# Reading a Minibinder Interface, Mutation by Mutation

The target is a YdeI/OmpD-associated family protein from a Euryarchaeota archaeon, and the sequence here may be only one domain of it. The binder is an 86-residue minibinder.

Target sequence: MPELSEFVEPEALILALRAGRAKSWWDSAEASYRHGVLQWIAEAKRAGTKDKRITTVVDHCIRGEKIPNR

Starting binder sequence: GDDEEEIEEDEEFIRYLKALIRFFKRLAKQALRNGDYETSRDYAQAARLFRRMLRSFKKDFKEFKKEKAAAKKGGKKSKKGHKHKA

Here is the predicted structure of the unmutated complex.
């Protein structure tokens, strides 16, 4: 069974992007960037670290910015 | 050192999440007053989602601090339950 964080992370990210009116920005970003971001979130071992990474991505997407080094 | 920095970061993140929840609640109310019901619904959903994240993060943080306190005493993992008696 997949971990709960795998199902929640995509949903949480999508809902927050819609709320911030940043979904189209995220969709228009390069697929390699999106895959790298999702991999970064998934790599976190501690659940709290995943939460911080998700929130960081949302925060940057709302401003139309990529996360540095991604 | 490194542990203390992470504890401070987590405390700061808790404050940040609380502020973010209030921010989305405010945006939902503003959108509702403007008659933008779809945007209002999205902001309210975001607020609920981050409130759920805040609850789970606090549990994770509590366990993290407990593990660090045990490690700092030079103790080992596997100490659990009641340890001393009066």
């Amino acid at each position: 069974m997949p971990e709960l964080s795998e199902f929640v992370e995509p949903e949480a990210l999508i809902l927050a992007l819609r709320a911030g009116r940043a979904k189209s920005w995220w969709d228009s970003a390069e697929a390699s960037y999106r895959h790298g971001v999702l991999q970064w979130i998934a790599e976190a071992k501690r659940a709290g670290t995943k939460d911080k990474r998700i929130t960081t991505v949302v925060d940057h997407c709302i401003r139309g910015e990529k996360i540095p080094n991604r | 050192g490194d542990d203390e920095e992470e504890i401070e970061e987590d405390e700061e993140f808790i404050r940040y999440l609380k502020a973010l929840i209030r921010f989305f609640k405010r945006l939902a109310k503003q959108a509702l007053r403007n008659g933008d019901y779809e945007t209002s619904r999205d902001y309210a959903q975001a607020a609920r989602l981050f409130r759920r994240m805040l609850r789970s993060f606090k549990k994770d943080f509590k366990e993290f601090k407990k593990e660090k306190a045990a490690a700092k005493k030079g103790g080992k993992k596997s100490k659990k339950g009641h340890k001393h008696k009066a």

The site is mostly helical. Target residues E11, A12, L15, A16, R18, A19 and G20 line one part of it, and A47, G48, D51, K52, I54, T55 and V58 line another. Target residues R21 and R46 sit in loops. The surface therefore mixes small residues, a few greasy ones and several positive charges.

The binder meets it with two helices. On helix 1, binder residues E6 and D10 form salt bridges with target R46, E9 and D10 do so with target K52, and F13 and Y16 lie against the target. On helix 2, Y43, L49, F50, M53, F57 and F64 supply most of the packing, while D60 pairs with target R46 and hydrogen-bonds to the backbone of target G48.

Each candidate below carries one or two mutations in the parent, meaning the best design so far. The structures are computer models, and whether a mutation helps, hurts or leaves binding alone is likewise a calculation, not a laboratory measurement.

1. Q: What happens with F50Y, which adds a hydroxyl to a ring in the middle of binder helix 2? In the parent, F50 packs against target residues A16 and T55.
A: The candidate is predicted to bind better, and it becomes the new parent. Y50 makes only light contact with target A16, T55 and V58, and binder Y16 loses its hydrogen bond to target D59. Tyrosine's added polarity may suit a spot that includes a threonine, but the contacts alone do not explain the gain.

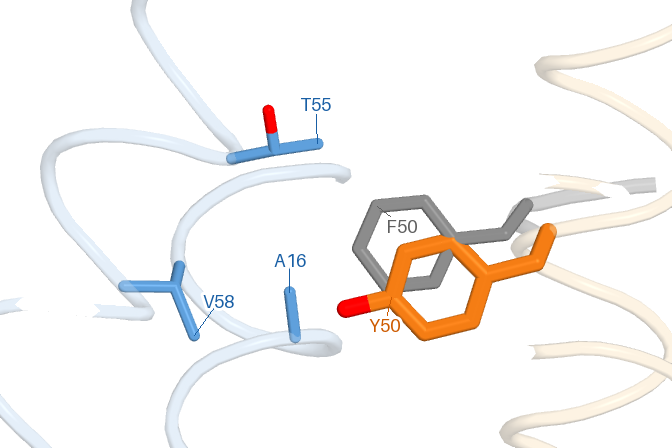
F50Y in close-up, with the old side chain in gray, the new one in orange and target residues A16, T55 and V58 in blue. Each close-up shows one of several predicted models, with close polar atoms joined by dashes; a bond that most other predictions lack is treated as absent in the text.

2. Q: Can a small polar residue replace an acid on binder helix 1? The mutation is D10S, and D10 forms salt bridges with both R46 and K52 of the target.
A: Predicted binding is much weaker, so the parent is unchanged. The model gives no reliable placement for S10, which leaves its contacts unreadable. Serine has no charge to offer two positive residues, and that loss is the likely reason.

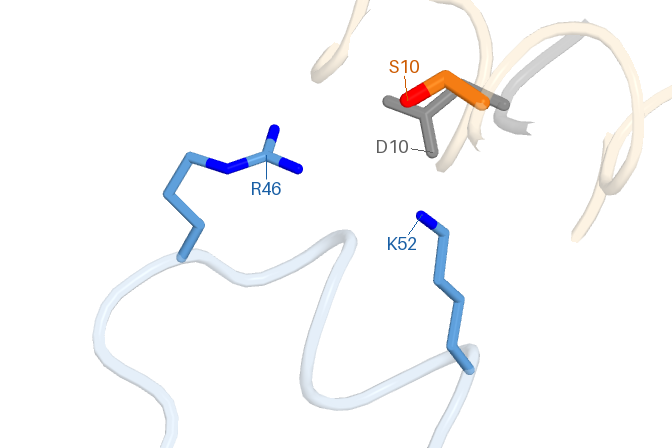
D10S in close-up, with target residues R46 and K52.

3. Q: Does binder position 16, on helix 1, need an aromatic ring? Y16L swaps it for a branched aliphatic side chain. In the parent, Y16 packs against target T55.
A: Predicted affinity is lower, and the parent stays in place. L16 just grazes T55. Elsewhere, binder Y43 picks up packing on target R21 and binder A46 on target A19, yet these additions do not rescue the candidate. Leucine probably covers T55 less well than the larger tyrosine ring.

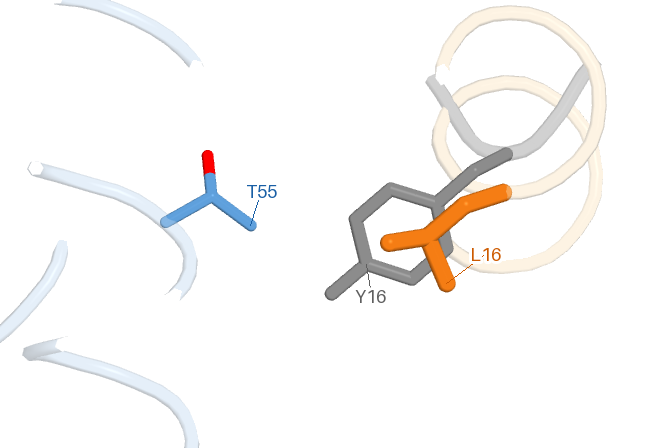
Y16L in close-up, with target residue T55.

4. Q: How much does the charge at binder position 6 matter? E6Q keeps nearly the same size and shape but removes the negative charge. E6, near the start of helix 1, forms a salt bridge with target R46.
A: The candidate is predicted to bind worse and is not carried forward. Q6 has only slight contact with target R46 and K52. Because glutamine is so close to glutamate in size, the lost charge is the most natural explanation.

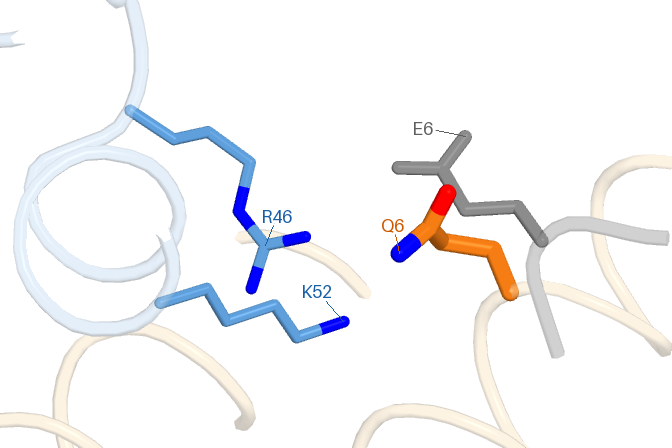
E6Q in close-up, with target residues R46 and K52.

5. Q: What if binder position 16 becomes smaller still? Y16V puts a short, branched side chain where the parent's tyrosine packs against target T55.
A: Predicted binding is weaker, and the parent holds. V16 has no lasting contact with the target. Valine is probably too short to replace the reach of tyrosine here.

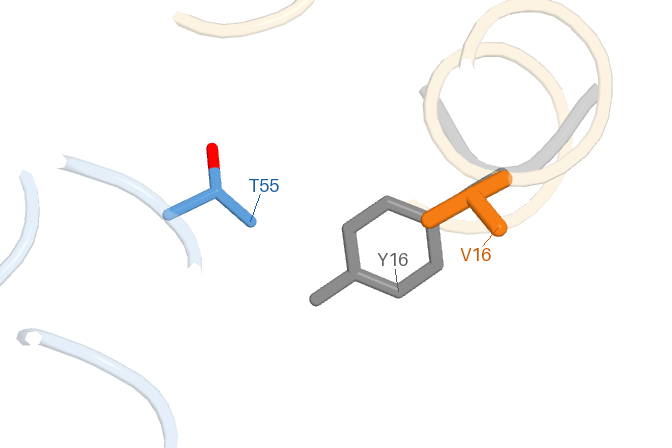
Y16V in close-up, with target residue T55.

6. Q: Would a ring serve better than a flexible chain at binder position 53? M53Y tests this on helix 2, where M53 packs against target D51 and T55.
A: Predicted affinity drops sharply, and the parent remains. Y53 packs on target A12 and D51 but no longer on T55, while binder A46 gains packing on target A19. So contact is rearranged rather than simply lost. The bulkier, rigid ring may fit this spot less easily than methionine.

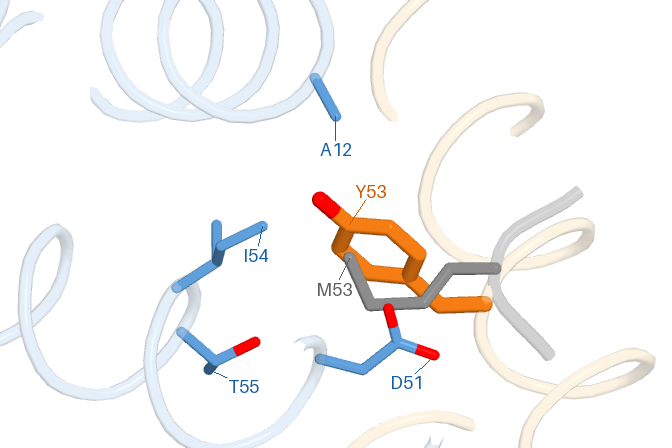
M53Y in close-up, with target residues A12, D51, I54 and T55.

7. Q: Can a greasy contact on binder helix 2 tolerate a charge? L49D replaces a leucine that packs against target A12, L15 and A16.
A: The candidate is predicted to bind worse, so the parent carries on. D49 still packs on L15 but gives up A12 and A16, and binder A46 gains packing on target A19. A charged side chain is likely a poor partner for these three nonpolar residues.

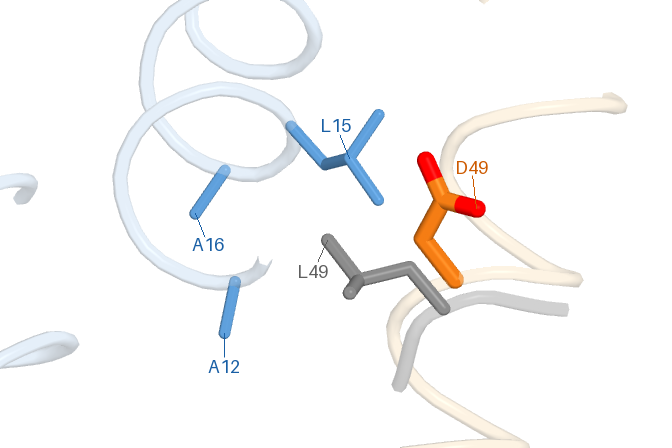
L49D in close-up, with target residues A12, L15 and A16.

8. Q: Could an acid take over at binder position 16? Y16D exchanges the tyrosine that packs on target T55 for a short, negatively charged side chain.
A: Predicted affinity decreases, and the mutation is dropped. D16 keeps no stable contact with the target. Aspartate lacks the tyrosine's broad ring, and its charge finds no partner in the model, which may be why it falls short.

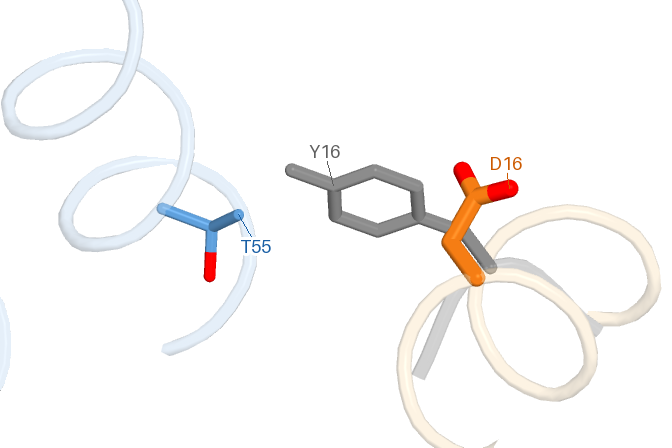
Y16D in close-up, with target residue T55.

9. Q: Is there room for a larger ring at binder position 57? F57W enlarges a helix 2 side chain that packs against target G48.
A: The candidate is predicted to bind far worse, leaving the parent as it was. W57 has no dependable position in the model, so its contacts cannot be described. Tryptophan's extra bulk may be hard to place beside this part of the target.

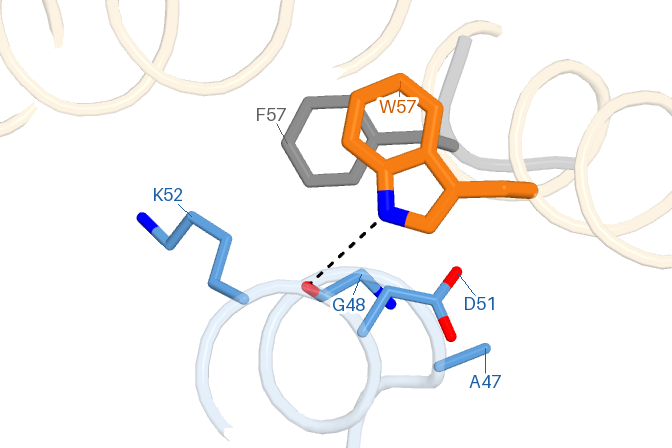
F57W in close-up, with target residues A47, G48, D51 and K52.

10. Q: What follows when both helices change together? This candidate combines D10Y and L49T. In the parent, D10 forms salt bridges with target R46 and K52, and L49 packs against target A12, L15 and A16.
A: Predicted binding is much weaker, and neither mutation is kept. Neither new side chain is placed with confidence. The pair removes a charge and shrinks a greasy side chain, either of which could hurt, and this candidate cannot say which matters more.

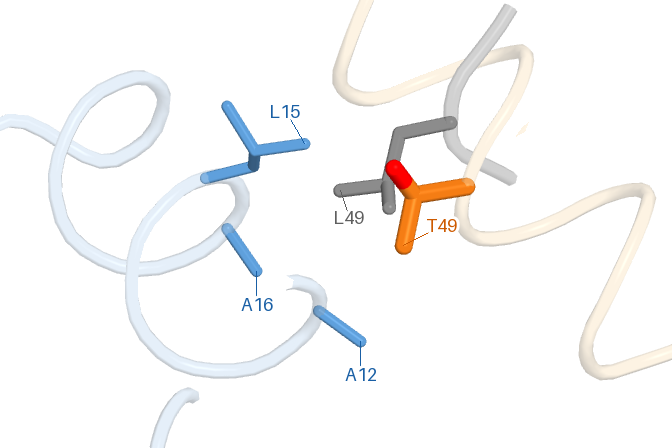
L49T in close-up, with target residues A12, L15 and A16.

11. Q: Can a small residue on binder helix 2 grow to fill more space? A46I adds a branched, greasy side chain where A46 only brushes target A19.
A: Predicted affinity falls steeply, and the parent keeps its alanine. I46 actually gains contact, packing on target A19, G20 and I62. More touching is not better binding here; the larger side chain may crowd a close approach between the two proteins.

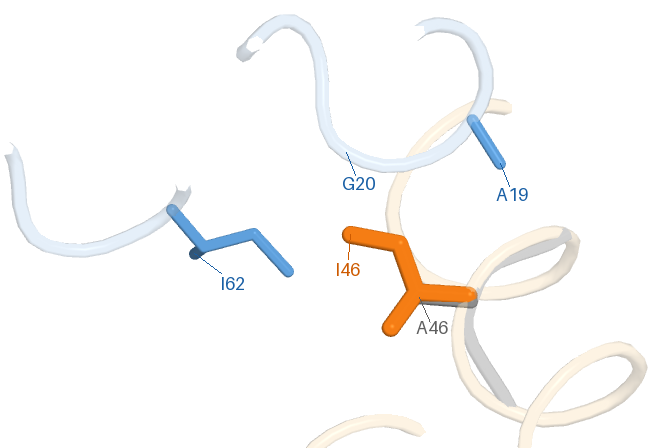
A46I in close-up, with the old binder laid onto the new pose and target residues A19, G20 and I62.

12. Q: If binder position 50 accepts a hydroxyl, does it accept a full charge? Y50D replaces the tyrosine, which lightly touches target A16, T55 and V58, with an acid.
A: The candidate is predicted to bind far worse, and Y50 stays. The model does not fix D50 in a trustworthy position. A short, charged side chain loses the ring and probably sits poorly near alanine and valine.

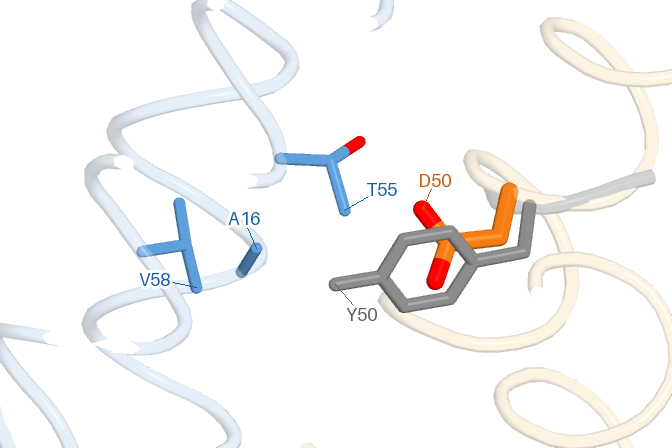
Y50D in close-up, with target residues A16, T55 and V58.

13. Q: What does a shorter side chain do at binder position 53? M53T trims the methionine that packs against target D51 and T55.
A: Predicted binding is weaker, and the parent is retained. T53 still packs on D51 but not on T55, and binder A46 gains packing on target A19. Threonine is likely too short to cover everything that methionine does.

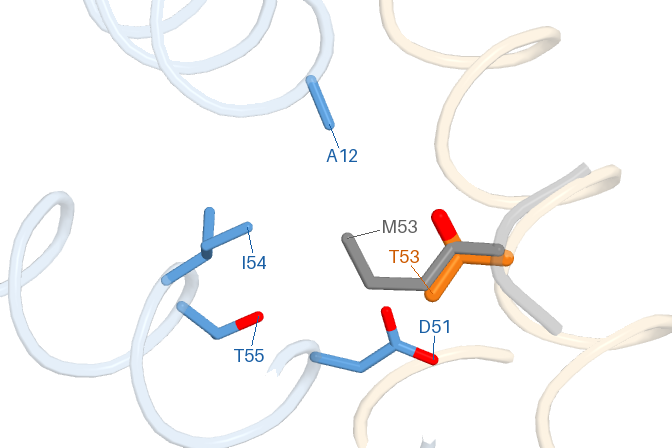
M53T in close-up, with target residues A12, D51, I54 and T55.

14. Q: Are the two acids interchangeable at binder position 60? D60E lengthens the side chain while keeping its charge. D60, on helix 2, forms a salt bridge with target R46, packs on target A47 and G48, and hydrogen-bonds to the backbone of G48.
A: Predicted affinity is much lower, so aspartate remains in the parent. E60 keeps both the salt bridge and the hydrogen bond, but its packing shifts to R46, and binder F64 loses its own packing there. With charge unchanged, the added length is the likely problem.

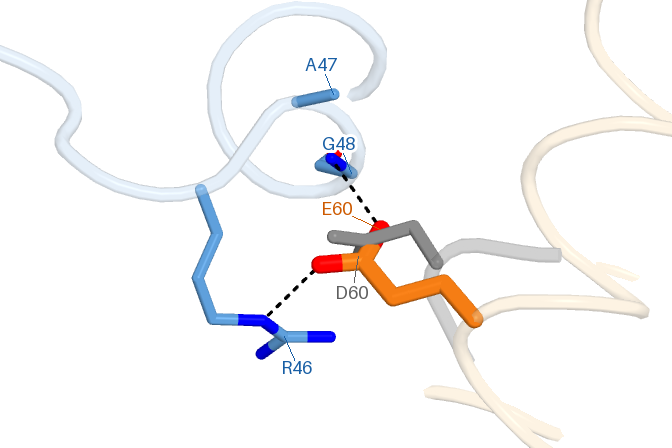
D60E in close-up, with target residues R46, A47 and G48.

15. Q: Does a polar ring work at binder position 53? M53H puts histidine where methionine packs against target D51 and T55.
A: The candidate is predicted to bind much worse and goes no further. H53 has no well-defined placement, so no contacts can be credited to it. Histidine is more polar and less flexible than methionine, which may make it a poor substitute.

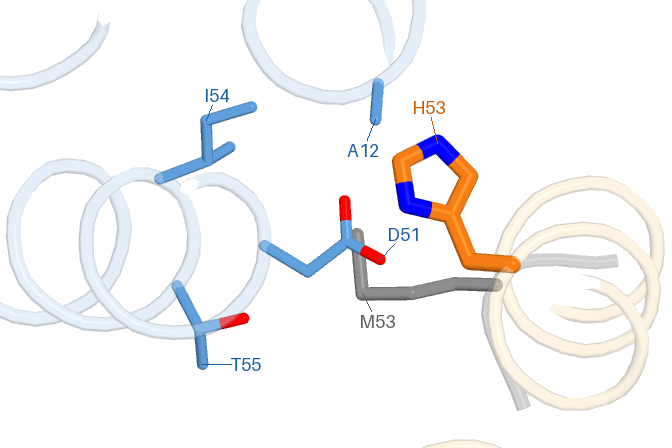
M53H in close-up, with target residues A12, D51, I54 and T55.

16. Q: Can a polar side chain at one helix 2 position be paired with a larger ring at another? This candidate carries Y50Q and F64W. In the parent, Y50 makes light contact with target A16, T55 and V58, and F64 packs against target R46.
A: Predicted binding is far weaker, and both mutations are left behind. Q50 touches only A16, and lightly, while W64 still packs on R46. Losing the ring at position 50 may contribute, but the two effects cannot be separated.

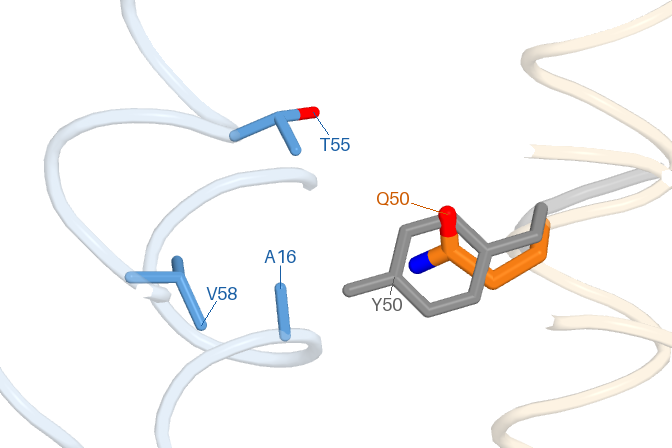
Y50Q in close-up, with target residues A16, T55 and V58.

17. Q: Could a greasy ring stand in for the acid at binder position 6? E6F removes the side chain that forms a salt bridge with target R46.
A: Predicted affinity decreases greatly, and E6 is kept. F6 holds no steady contact with the target, although binder L49 gains packing on target E11. Phenylalanine cannot supply the negative charge that pairs with arginine, a likely cause of the loss.

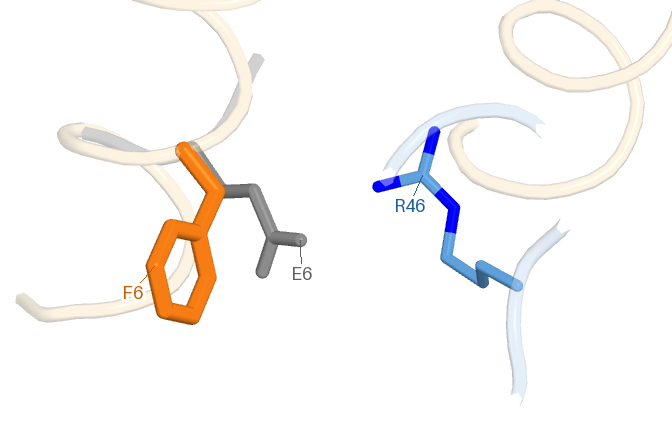
E6F in close-up, with target residue R46.

18. Q: Will a wider aromatic fit at binder position 13? F13W enlarges a helix 1 ring that packs against target D51, K52 and T55.
A: The candidate is predicted to bind much worse, and the parent keeps phenylalanine. W13 cannot be placed with confidence. Both residues are aromatic, so the difference in size is a reasonable suspect.

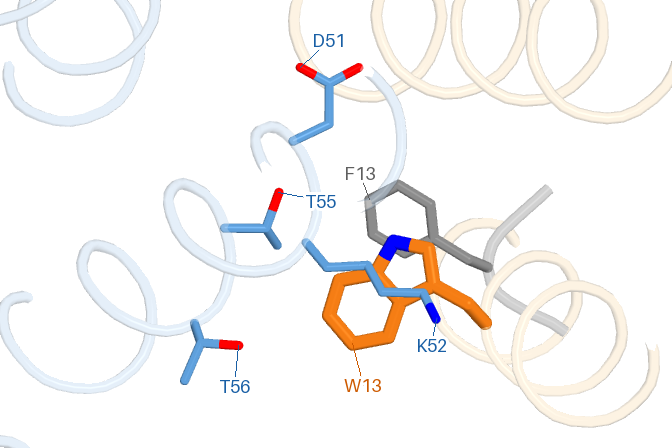
F13W in close-up, with target residues D51, K52, T55 and T56.

19. Q: What if binder position 46 shrinks instead of growing, alongside a change at the chain's end? This candidate combines A46G on helix 2 with A86V in the terminal loop. A46 lightly touches target A19, and A86 has no steady target contact.
A: The candidate is predicted to bind better, and it replaces the parent. G46 still only brushes A19, V86 remains away from the target, and binder Y43 now packs on target R21. Glycine's small size may ease the fit, but the contacts do not settle the matter, and the two mutations were not tested apart.

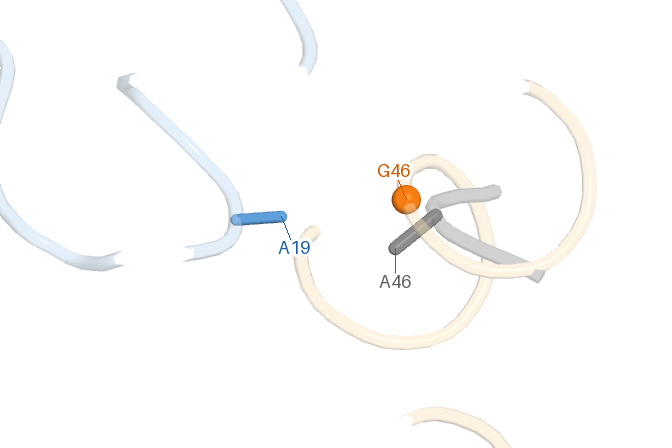
A46G in close-up, with target residue A19.

That last candidate is the overall best. It differs from the starting design by F50Y, A46G and A86V, and its predicted affinity is far higher than the start's.

Final binder sequence: GDDEEEIEEDEEFIRYLKALIRFFKRLAKQALRNGDYETSRDYAQGARLYRRMLRSFKKDFKEFKKEKAAAKKGGKKSKKGHKHKV

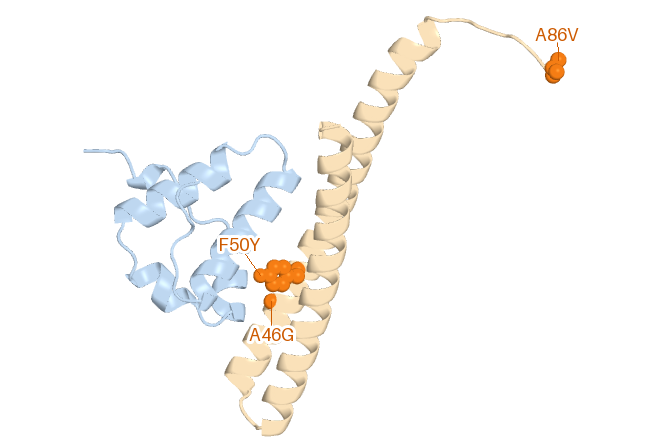
The whole final complex, with the target in pale blue, the binder in pale orange and the side chains that differ from the start as orange spheres.

What does this target want from a binder? First, the predictions favor negative charge facing its basic residues. Binder E6 and D10 meet target R46, with D10 also reaching K52, and removing the charge at either position lowers predicted affinity. At position 60 charge is not enough: aspartate is favored over the longer glutamate. In the final model, binder D42 also pairs with target R21, though no mutation tests it.

Second, they favor side chains of the right size in the packed spots. Phenylalanine is preferred to tryptophan at binder positions 13 and 57. Methionine at 53 outperforms tyrosine, threonine and histidine. Leucine at 49 suits the nonpolar patch of target A12, L15 and A16 better than aspartate; threonine there was tried only together with D10Y, so its own effect is unknown.

Third, they favor tyrosine at two places. At binder position 16, leucine, valine and aspartate all fall short beside target T55. At position 50, tyrosine is preferred to phenylalanine and to aspartate, while the poor result for glutamine is clouded by F64W.

Finally, keep binder position 46 small, near target A19. Isoleucine is strongly disfavored there despite its extra contacts, and glycine appears in the best design, though its benefit cannot be separated from that of A86V. The broader caution is to avoid adding bulk merely to touch more of the target, and to avoid giving up an acid that faces its arginine and lysine.